Shaping a helical minibinder against a lipocalin

The starting design is a 69-residue minibinder with three helices, and it has no well-defined way of sitting on its target, a lipocalin from the tick Argas monolakensis. All the structures and binding changes described here are predictions from a computational model, not measurements.

Target: MTPFFLALAACLVGVSHANTNDVWEAMRTSTNFYLMQRSFSKAERQCVYASINQTDSASYTYQFISGYRFPNSTWFRTAYWARAENDETGTRTRFIVSRTRGAQGQQHDLVFSDNTTCTILKVYNPANPSQALGCELWATLQSASSLPVVCNSTYTQNCSAIVEHNYQSTCPTVLPPPGASTT

Starting binder: QSENEIISSDEAWRRVQRLVDRFQREQAAGLAGRPGVITEDELLERANRIASRAENPKLARAKVVAALQ

Backbone model:
Amino acid sequence: MTPFFLALAACLVGVSHANTNDVWEAMRTSTNFYLMQRSFSKAERQCVYASINQTDSASYTYQFISGYRFPNSTWFRTAYWARAENDETGTRTRFIVSRTRGAQGQQHDLVFSDNTTCTILKVYNPANPSQALGCELWATLQSASSLPVVCNSTYTQNCSAIVEHNYQSTCPTVLPPPGASTT
Amino acid sequence: QSENEIISSDEAWRRVQRLVDRFQREQAAGLAGRPGVITEDELLERANRIASRAENPKLARAKVVAALQ
């Protein structure tokens, strides 16, 4: 029996994962993401997405487009800025979303990322950053139709009950959606 | 003249939520494109104006993010 087969298997396993506690890494796993579910209500928005438009590694800053579909198949979308920041322990778990670069924004904390398919964020009340609103489970575009079990089980362990199911099989397979920005 | 008043950040959040709810209802009713129906651009413009009138505009803008998403 040759050790070469063991070495090859280890290389393939090493390429396939590495959970991260760094939200900068977690939100760079893809250009496009779908929101799968929330533990708090936002009026049943369908096919909630985020599309990374620009990144700046020097300041850990993203510009992204985020939007959603209403039941009548019309869309709303707009641009946001986000920056990754350290928490009190020095770990880069904070993701601050704002309408303008560098502005005060809504805090999201990284709960979990498998660094390949899914990211779980805890979302905070912008008026009271000690008060969480709930969790969001985000998937890469490629994984939204078939999310690994670890994503759902980790959400269940760390988050309250699902209140909204945002992803549907009818969500576009290309992001940003066709016609989402049309007049 | 409520359009000129200074409002709290919580009131700014509530007003933007009502605009989003109106937009959603009008879109769901198939009214897009009719006179007097709020457009996406008008929603964003009005949301920005509401935040600028808040007693703490920076905090109101953060709350507007939460309302828009």
């Amino acid at each position: 029996m040759t050790p070469f087969f063991l070495a090859l298997a280890a290389c393939l396993v090493g390429v396939s994962h590495a959970n991260t506690n760094d939200v900068w890494e977690a939100m760079r796993t893809s250009t496009n993401f779908y929101l799968m579910q929330r533990s708090f209500s936002k009026a049943e928005r369908q096919c909630v997405y985020a599309s990374i438009n620009q990144t700046d590694s020097a300041s850990y800053t993203y510009q992204f487009i985020s939007g959603y579909r209403f039941p009548n198949s019309t869309w709303f979308r707009t641009a946001y800025w986000a920056r990754a920041e350290n928490d009190e322990t020095g770990t880069r778990t904070r993701f601050i979303v704002s309408r303008t670069r560098g502005a005060q924004g809504q805090q999201h904390d990284l709960v979990f990322s498998d660094n390949t398919t899914c990211t779980i964020l805890k979302v905070y009340n912008p008026a009271n950053p000690s008060q969480a609103l709930g969790c969001e489970l985000w998937a890469t575009l490629q994984s939204a139709s078939s999310l690994p079990v670890v994503c759902n089980s980790t959400y269940t362990q760390n988050c309250s009950a699902i209140v909204e199911h945002n992803y549907q099989s009818t969500c576009p397979t290309v992001l940003p959606p066709p016609g989402a920005s049309t007049t | 003249q409520s359009e000129n008043e200074i409002i709290s950040s919580d009131e700014a959040w509530r007003r933007v939520q009502r605009l989003v709810d109106r937009f959603q209802r009008e879109q769901a009713a198939g009214l897009a494109g009719r006179p007097g129906v709020i457009t996406e651009d008008e929603l964003l413009e009005r949301a920005n104006r509401i935040a600028s009138r808040a007693e703490n505009p920076k905090l109101a803008r953060a709350k507007v993010v939460a309302a828009l998403q």

Each mutant is compared with the baseline, the best design up to that point. Mutations always refer to the binder.

V65R, in helix 3, gives a predicted loss. The binder cannot be placed reliably with either valine or the long, charged arginine, so there are no trustworthy contacts to explain it. The starting design remains the baseline.

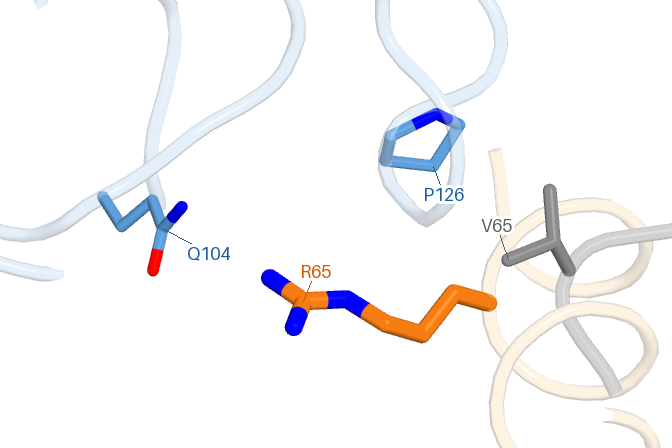
V65R near target Q104 and P126, with the old binder laid onto the new pose, the old side chain gray, the new one orange and target residues blue. Throughout, dashed lines are the polar contacts of just the one model drawn; some don't hold up in repeat predictions, and the text doesn't count them.

With R61D+V64I+Q69L, predicted affinity increases greatly, and a defined pose appears. In helix 3, D61 lies against target S98, R99 and A103 and hydrogen bonds to the backbone of R99 and T100, while I64 rests on R99. At the binder's tail, L69 meets target Y80, and its backbone hydrogen bonds to R38. An acid plausibly suits the neighborhood of R99 better than another arginine, but the three mutations share the credit. This becomes the baseline.

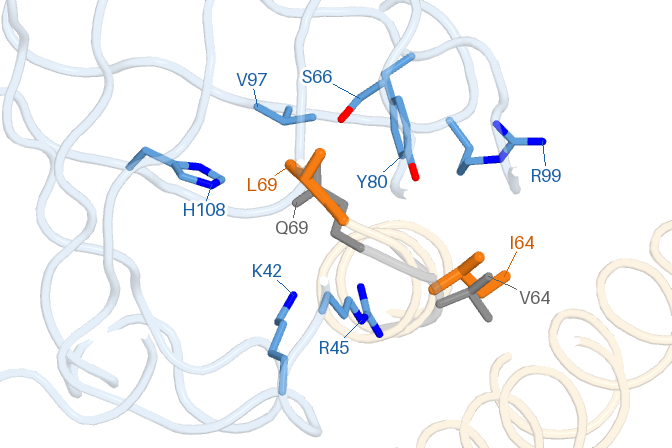
Q69L and V64I, with target residues including Y80, V97 and R99.

S9F+Q24F, both in helix 1, is less likely to bind, by the model. F9 adds target P126 to the serine's contact with A127. F24 keeps target Y68 and F70 and reaches R45 and F76, but cannot make the glutamine's hydrogen bond to Y68. Binder W13, L59 and K63 also lose contacts with the target loop spanning P126 to P129. The rings may cost more than they add, and both are dropped.

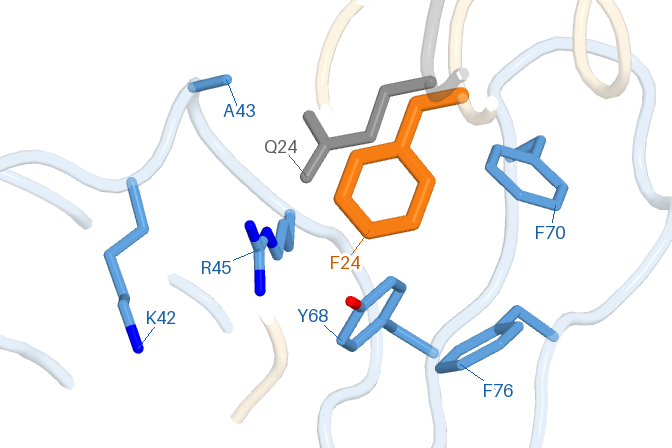
Q24F, with target residues including R45, Y68, F70 and F76.

E40L+A62L also brings a predicted loss. Position 40, in helix 2, still touches target F76, and position 62, in helix 3, still touches G105, Q106 and P126. Although the tail gains a backbone hydrogen bond to target R45, binder K63 comes off P126 and V65 comes off Q106. A leucine at 62 may be wedging the helix away, and the baseline stands.

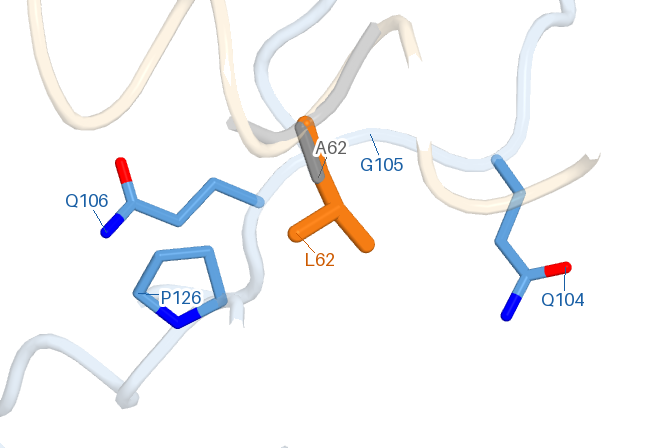
A62L beside target Q104, G105, Q106 and P126.

L44F, in helix 2, yields a predicted gain. Both side chains lie against target R99, and the new contact is elsewhere, between binder L69 and target F64. A broader nonpolar surface may cover the arginine better, though the contacts do not establish that. F44 joins the baseline.

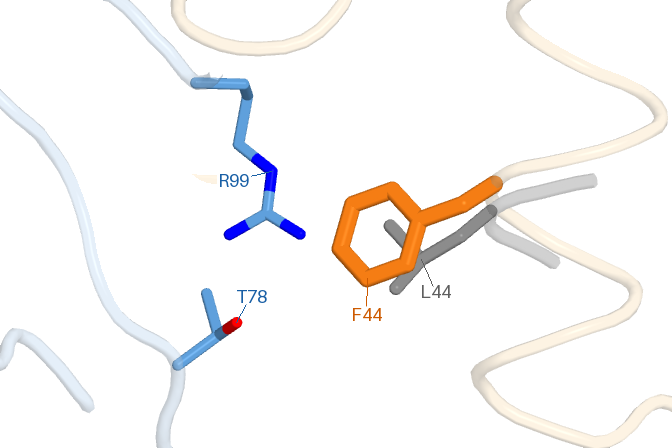
L44F beside target T78 and R99.

For F44K+K63R+A67Q, predicted affinity decreases sharply. K44 leaves target R99 and hydrogen bonds to T78, while R63 and Q67 in helix 3 keep their predecessors' contacts. Binder N48 gains a hydrogen bond and D61 a salt bridge to R99, but S9 loses its hold on target A127, including a hydrogen bond, and W13 loses P126. Replacing nonpolar cover with a positive charge near R99 is one possible cause. None of these is kept.

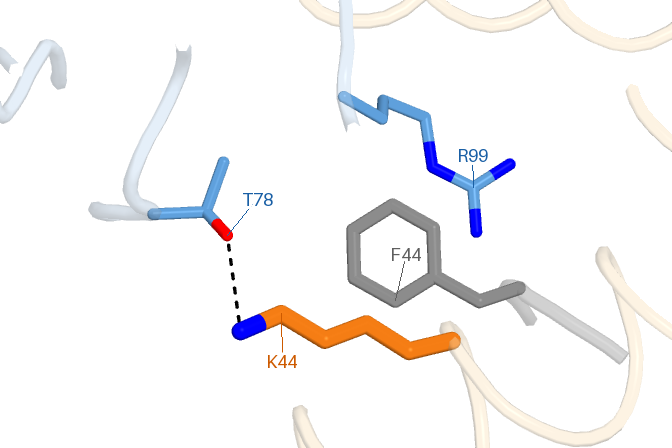
F44K beside target T78 and R99.

E40R+D61L+A62E produces a large predicted loss, and the pose becomes uncertain again. In the baseline, E40 touches target F76 and hydrogen bonds to T78, D61 holds the backbone of R99 and T100, and A62 sits by G105, Q106 and P126. Leucine cannot make the aspartate's side-chain hydrogen bonds, but the charge reversal at 40 or the bulkier, charged residue at 62 could matter as much. All three are discarded.

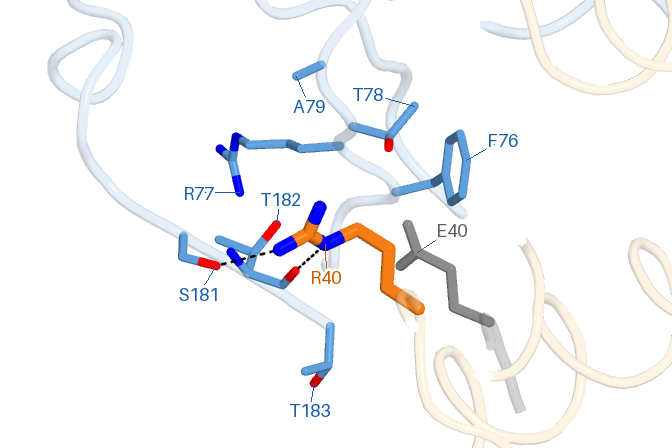
E40R, with target residues including F76, R77 and T78.

By the model, F23Y+G30E+L59H is less likely to bind. In helix 1, Y23 only grazes target F76, on which the phenylalanine rested. In helix 3, H59 likewise loosens the leucine's contacts with Q104 and P129. E30, in a binder loop, comes closer to target N72, but binder S9 loses its hydrogen bond to A127. Added polarity at nonpolar contacts may be responsible, and the baseline is unchanged.

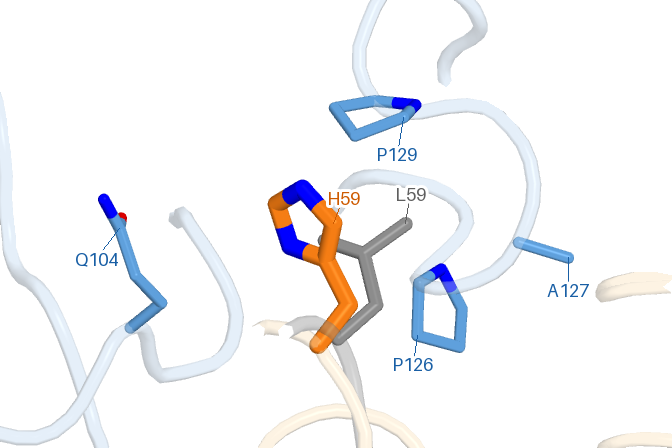
L59H near target Q104, P126, A127 and P129.

F44M leaves predicted affinity about level. Methionine lies on target R99 as phenylalanine does, and binder V65 and L68 now touch that arginine too. An aromatic ring therefore seems unnecessary, and the contacts leave open why leucine does less well than either. F44 stays.

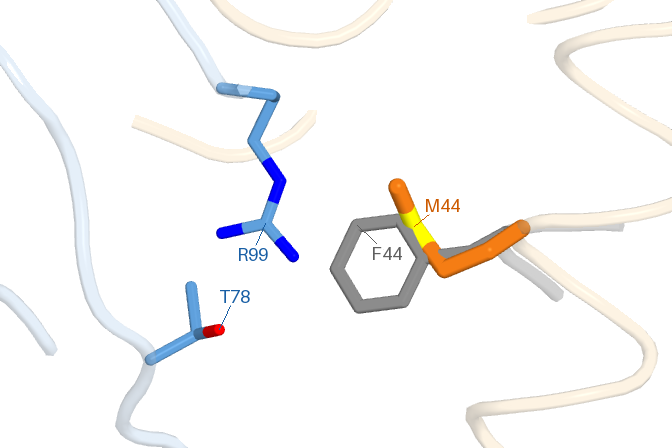
F44M beside target T78 and R99.

L69K makes no appreciable difference to predicted binding. Lysine retains the contacts with target F64 and Y80 and the backbone hydrogen bond to R38, and adds V97 and a backbone hydrogen bond to R45, while binder V65 loses Q106. Its hydrocarbon stem can presumably stand in for leucine. The baseline keeps L69.

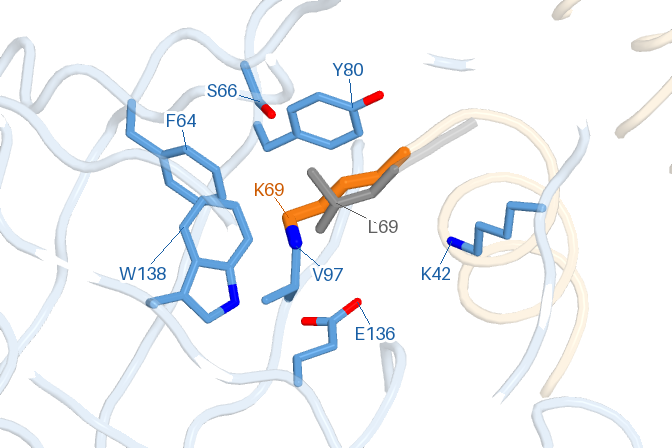
L69K, with target residues including F64, Y80, V97, E136 and W138.

With A29P+V65A+A66L, the binder is far less likely to bind, by the model, and no reliable pose remains. Baseline V65 nestles among target Y80, V97, S98 and Q106, and A66 touches P126 while its backbone hydrogen bonds to K42. Shrinking one and enlarging the other could spoil the fit of helix 3. A29 hardly reaches target N72, but proline could distort the end of helix 1. The mutant is set aside.

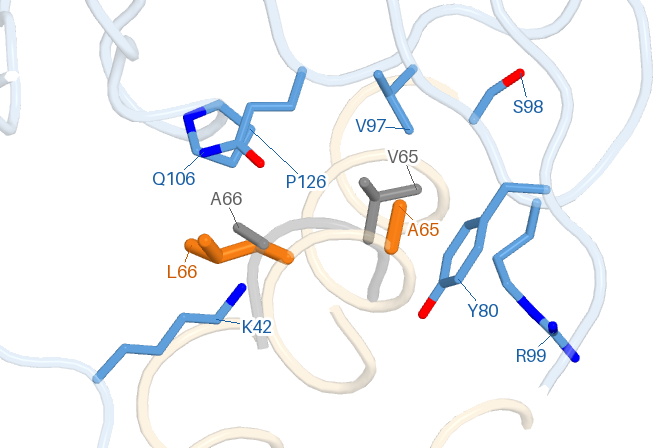
V65A and A66L, with target residues including K42, Y80, V97, Q106 and P126.

D10N+K58P lowers predicted affinity. Position 10, in helix 1, only brushes the target around A127, and position 58, in helix 3, only brushes Q104, before and after. These contacts do not explain the loss, which might come from the removed charges or from proline's constraint on the backbone. Neither mutation is retained.

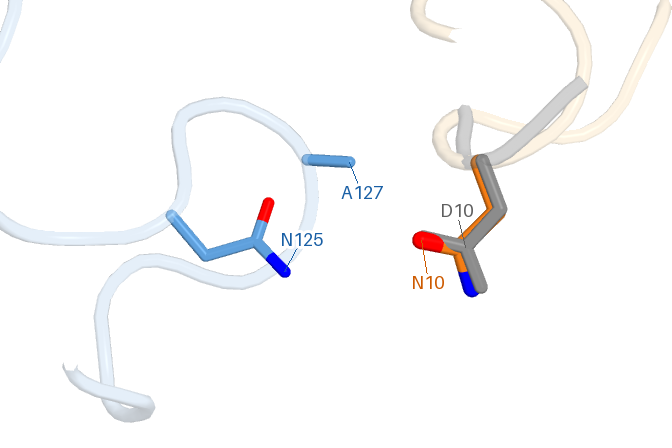
D10N near target N125 and A127.

D10E+Q24N is more likely to bind, by the model. The longer E10 now rests on target A127, and the shorter N24 preserves the hydrogen bond to Y68 and the contacts with Y68 and F70. Binder L69 gains target V97, while E40 gives up its hydrogen bond to T78, which suggests that bond is dispensable. Both mutations enter the baseline.

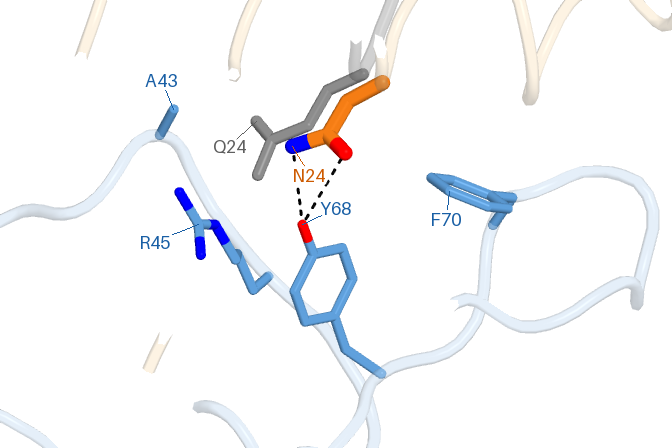
Q24N beside target A43, R45, Y68 and F70.

L59G has a roughly neutral predicted effect. Leucine touches target Q104, A127 and P129, whereas glycine just skims Q104. Binder W13 and K63 lose A127 and V65 loses Q106, while F44 picks up F76. The leucine's contacts appear to be worth little, which weakens the case against H59 in the earlier triple mutant. L59 stays.

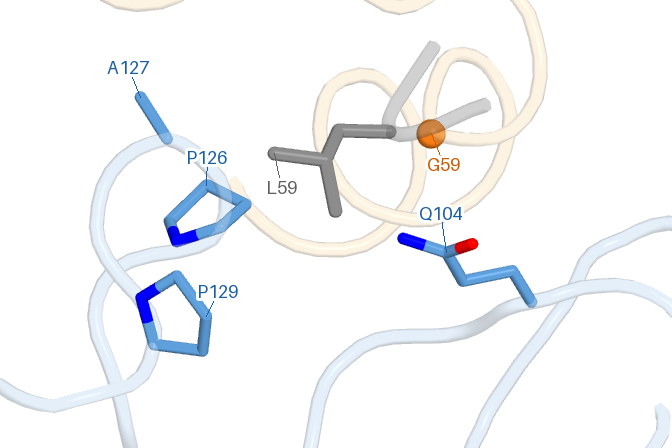
L59G near target Q104, P126, A127 and P129.

E10D, a reversion, leaves predicted affinity essentially unchanged, although the contact with target A127 becomes marginal again. Since this mutant still carries N24, the earlier gain probably comes mainly from Q24N. Asparagine has the same partners as glutamine, so its advantage may lie in holding them with a less flexible side chain. E10 is kept.

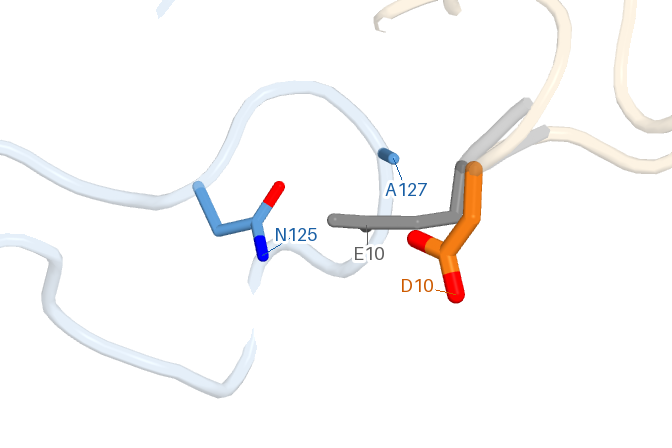
E10D near target N125 and A127.

F23Y+A28V+A67R gives a large predicted loss. Y23 still lies on target F76, and R67 keeps the backbone hydrogen bond to R45. V28 touches target F70 but loses the alanine's backbone hydrogen bond to N72. Binder N24, L59 and V65 also lose packing against Y68, P129 and Q106, respectively. A branched valine may crowd the end of helix 1, and R67 brings positive charge toward R45, but neither effect is isolated. The baseline holds.

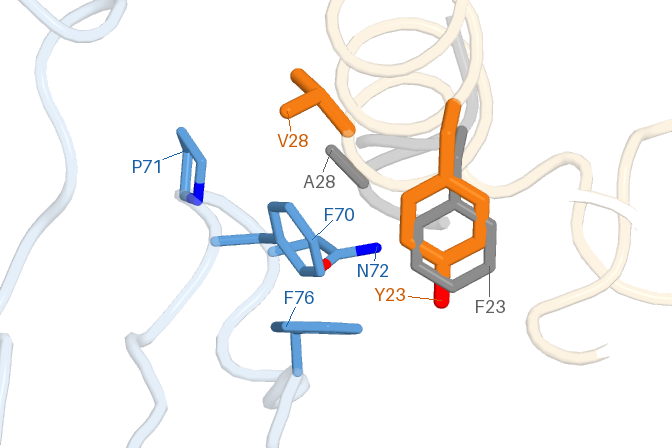
A28V and F23Y beside target F70, P71, N72 and F76.

The best design overall is D10E+Q24N+L44F+R61D+V64I+Q69L. It has a confidently modelled interface and is predicted to bind far better than the starting design.

Final binder: QSENEIISSEEAWRRVQRLVDRFNREQAAGLAGRPGVITEDELFERANRIASRAENPKLADAKIVAALL

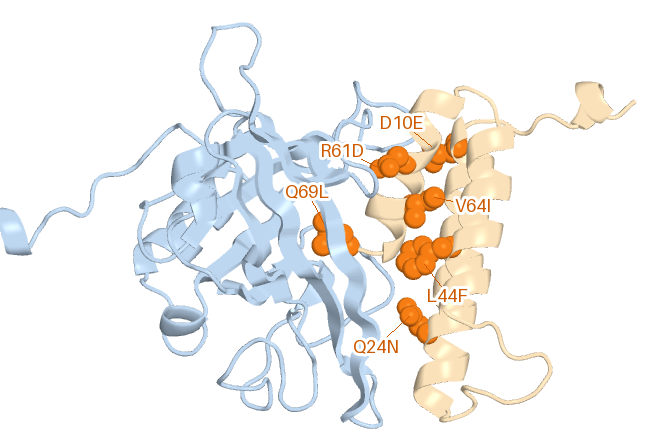
The whole final complex, with the target pale blue, the binder pale orange and side chains that differ from the start as orange spheres.

On this target, the predictions favor a binder whose helix 3 and tail carry the center of the interface. That means an aspartate at 61 to meet the backbone of target R99 and T100, nonpolar I64 against R99, and V65 and L68 against Y80. Small alanines at 62, 66 and 67 look safest, and the backbone from 66 to 69 should remain available to target K42, R45 and R38. Helix 2 does best with a large nonpolar residue at 44, phenylalanine or methionine, over R99.

Along helix 1, the favored arrangement has S9 and W13 on the target loop around A127, F23 on F76, a short amide at 24 hydrogen bonding to Y68, and a small residue at 28 beside F70. There is latitude for either acid at 10, leucine or glycine at 59, and leucine or lysine at 69. The predictions argue against added bulk at close-fitting positions, positive charge near target R99 or R45, and prolines in the helices, though these warnings rest mostly on mutants carrying several changes at once.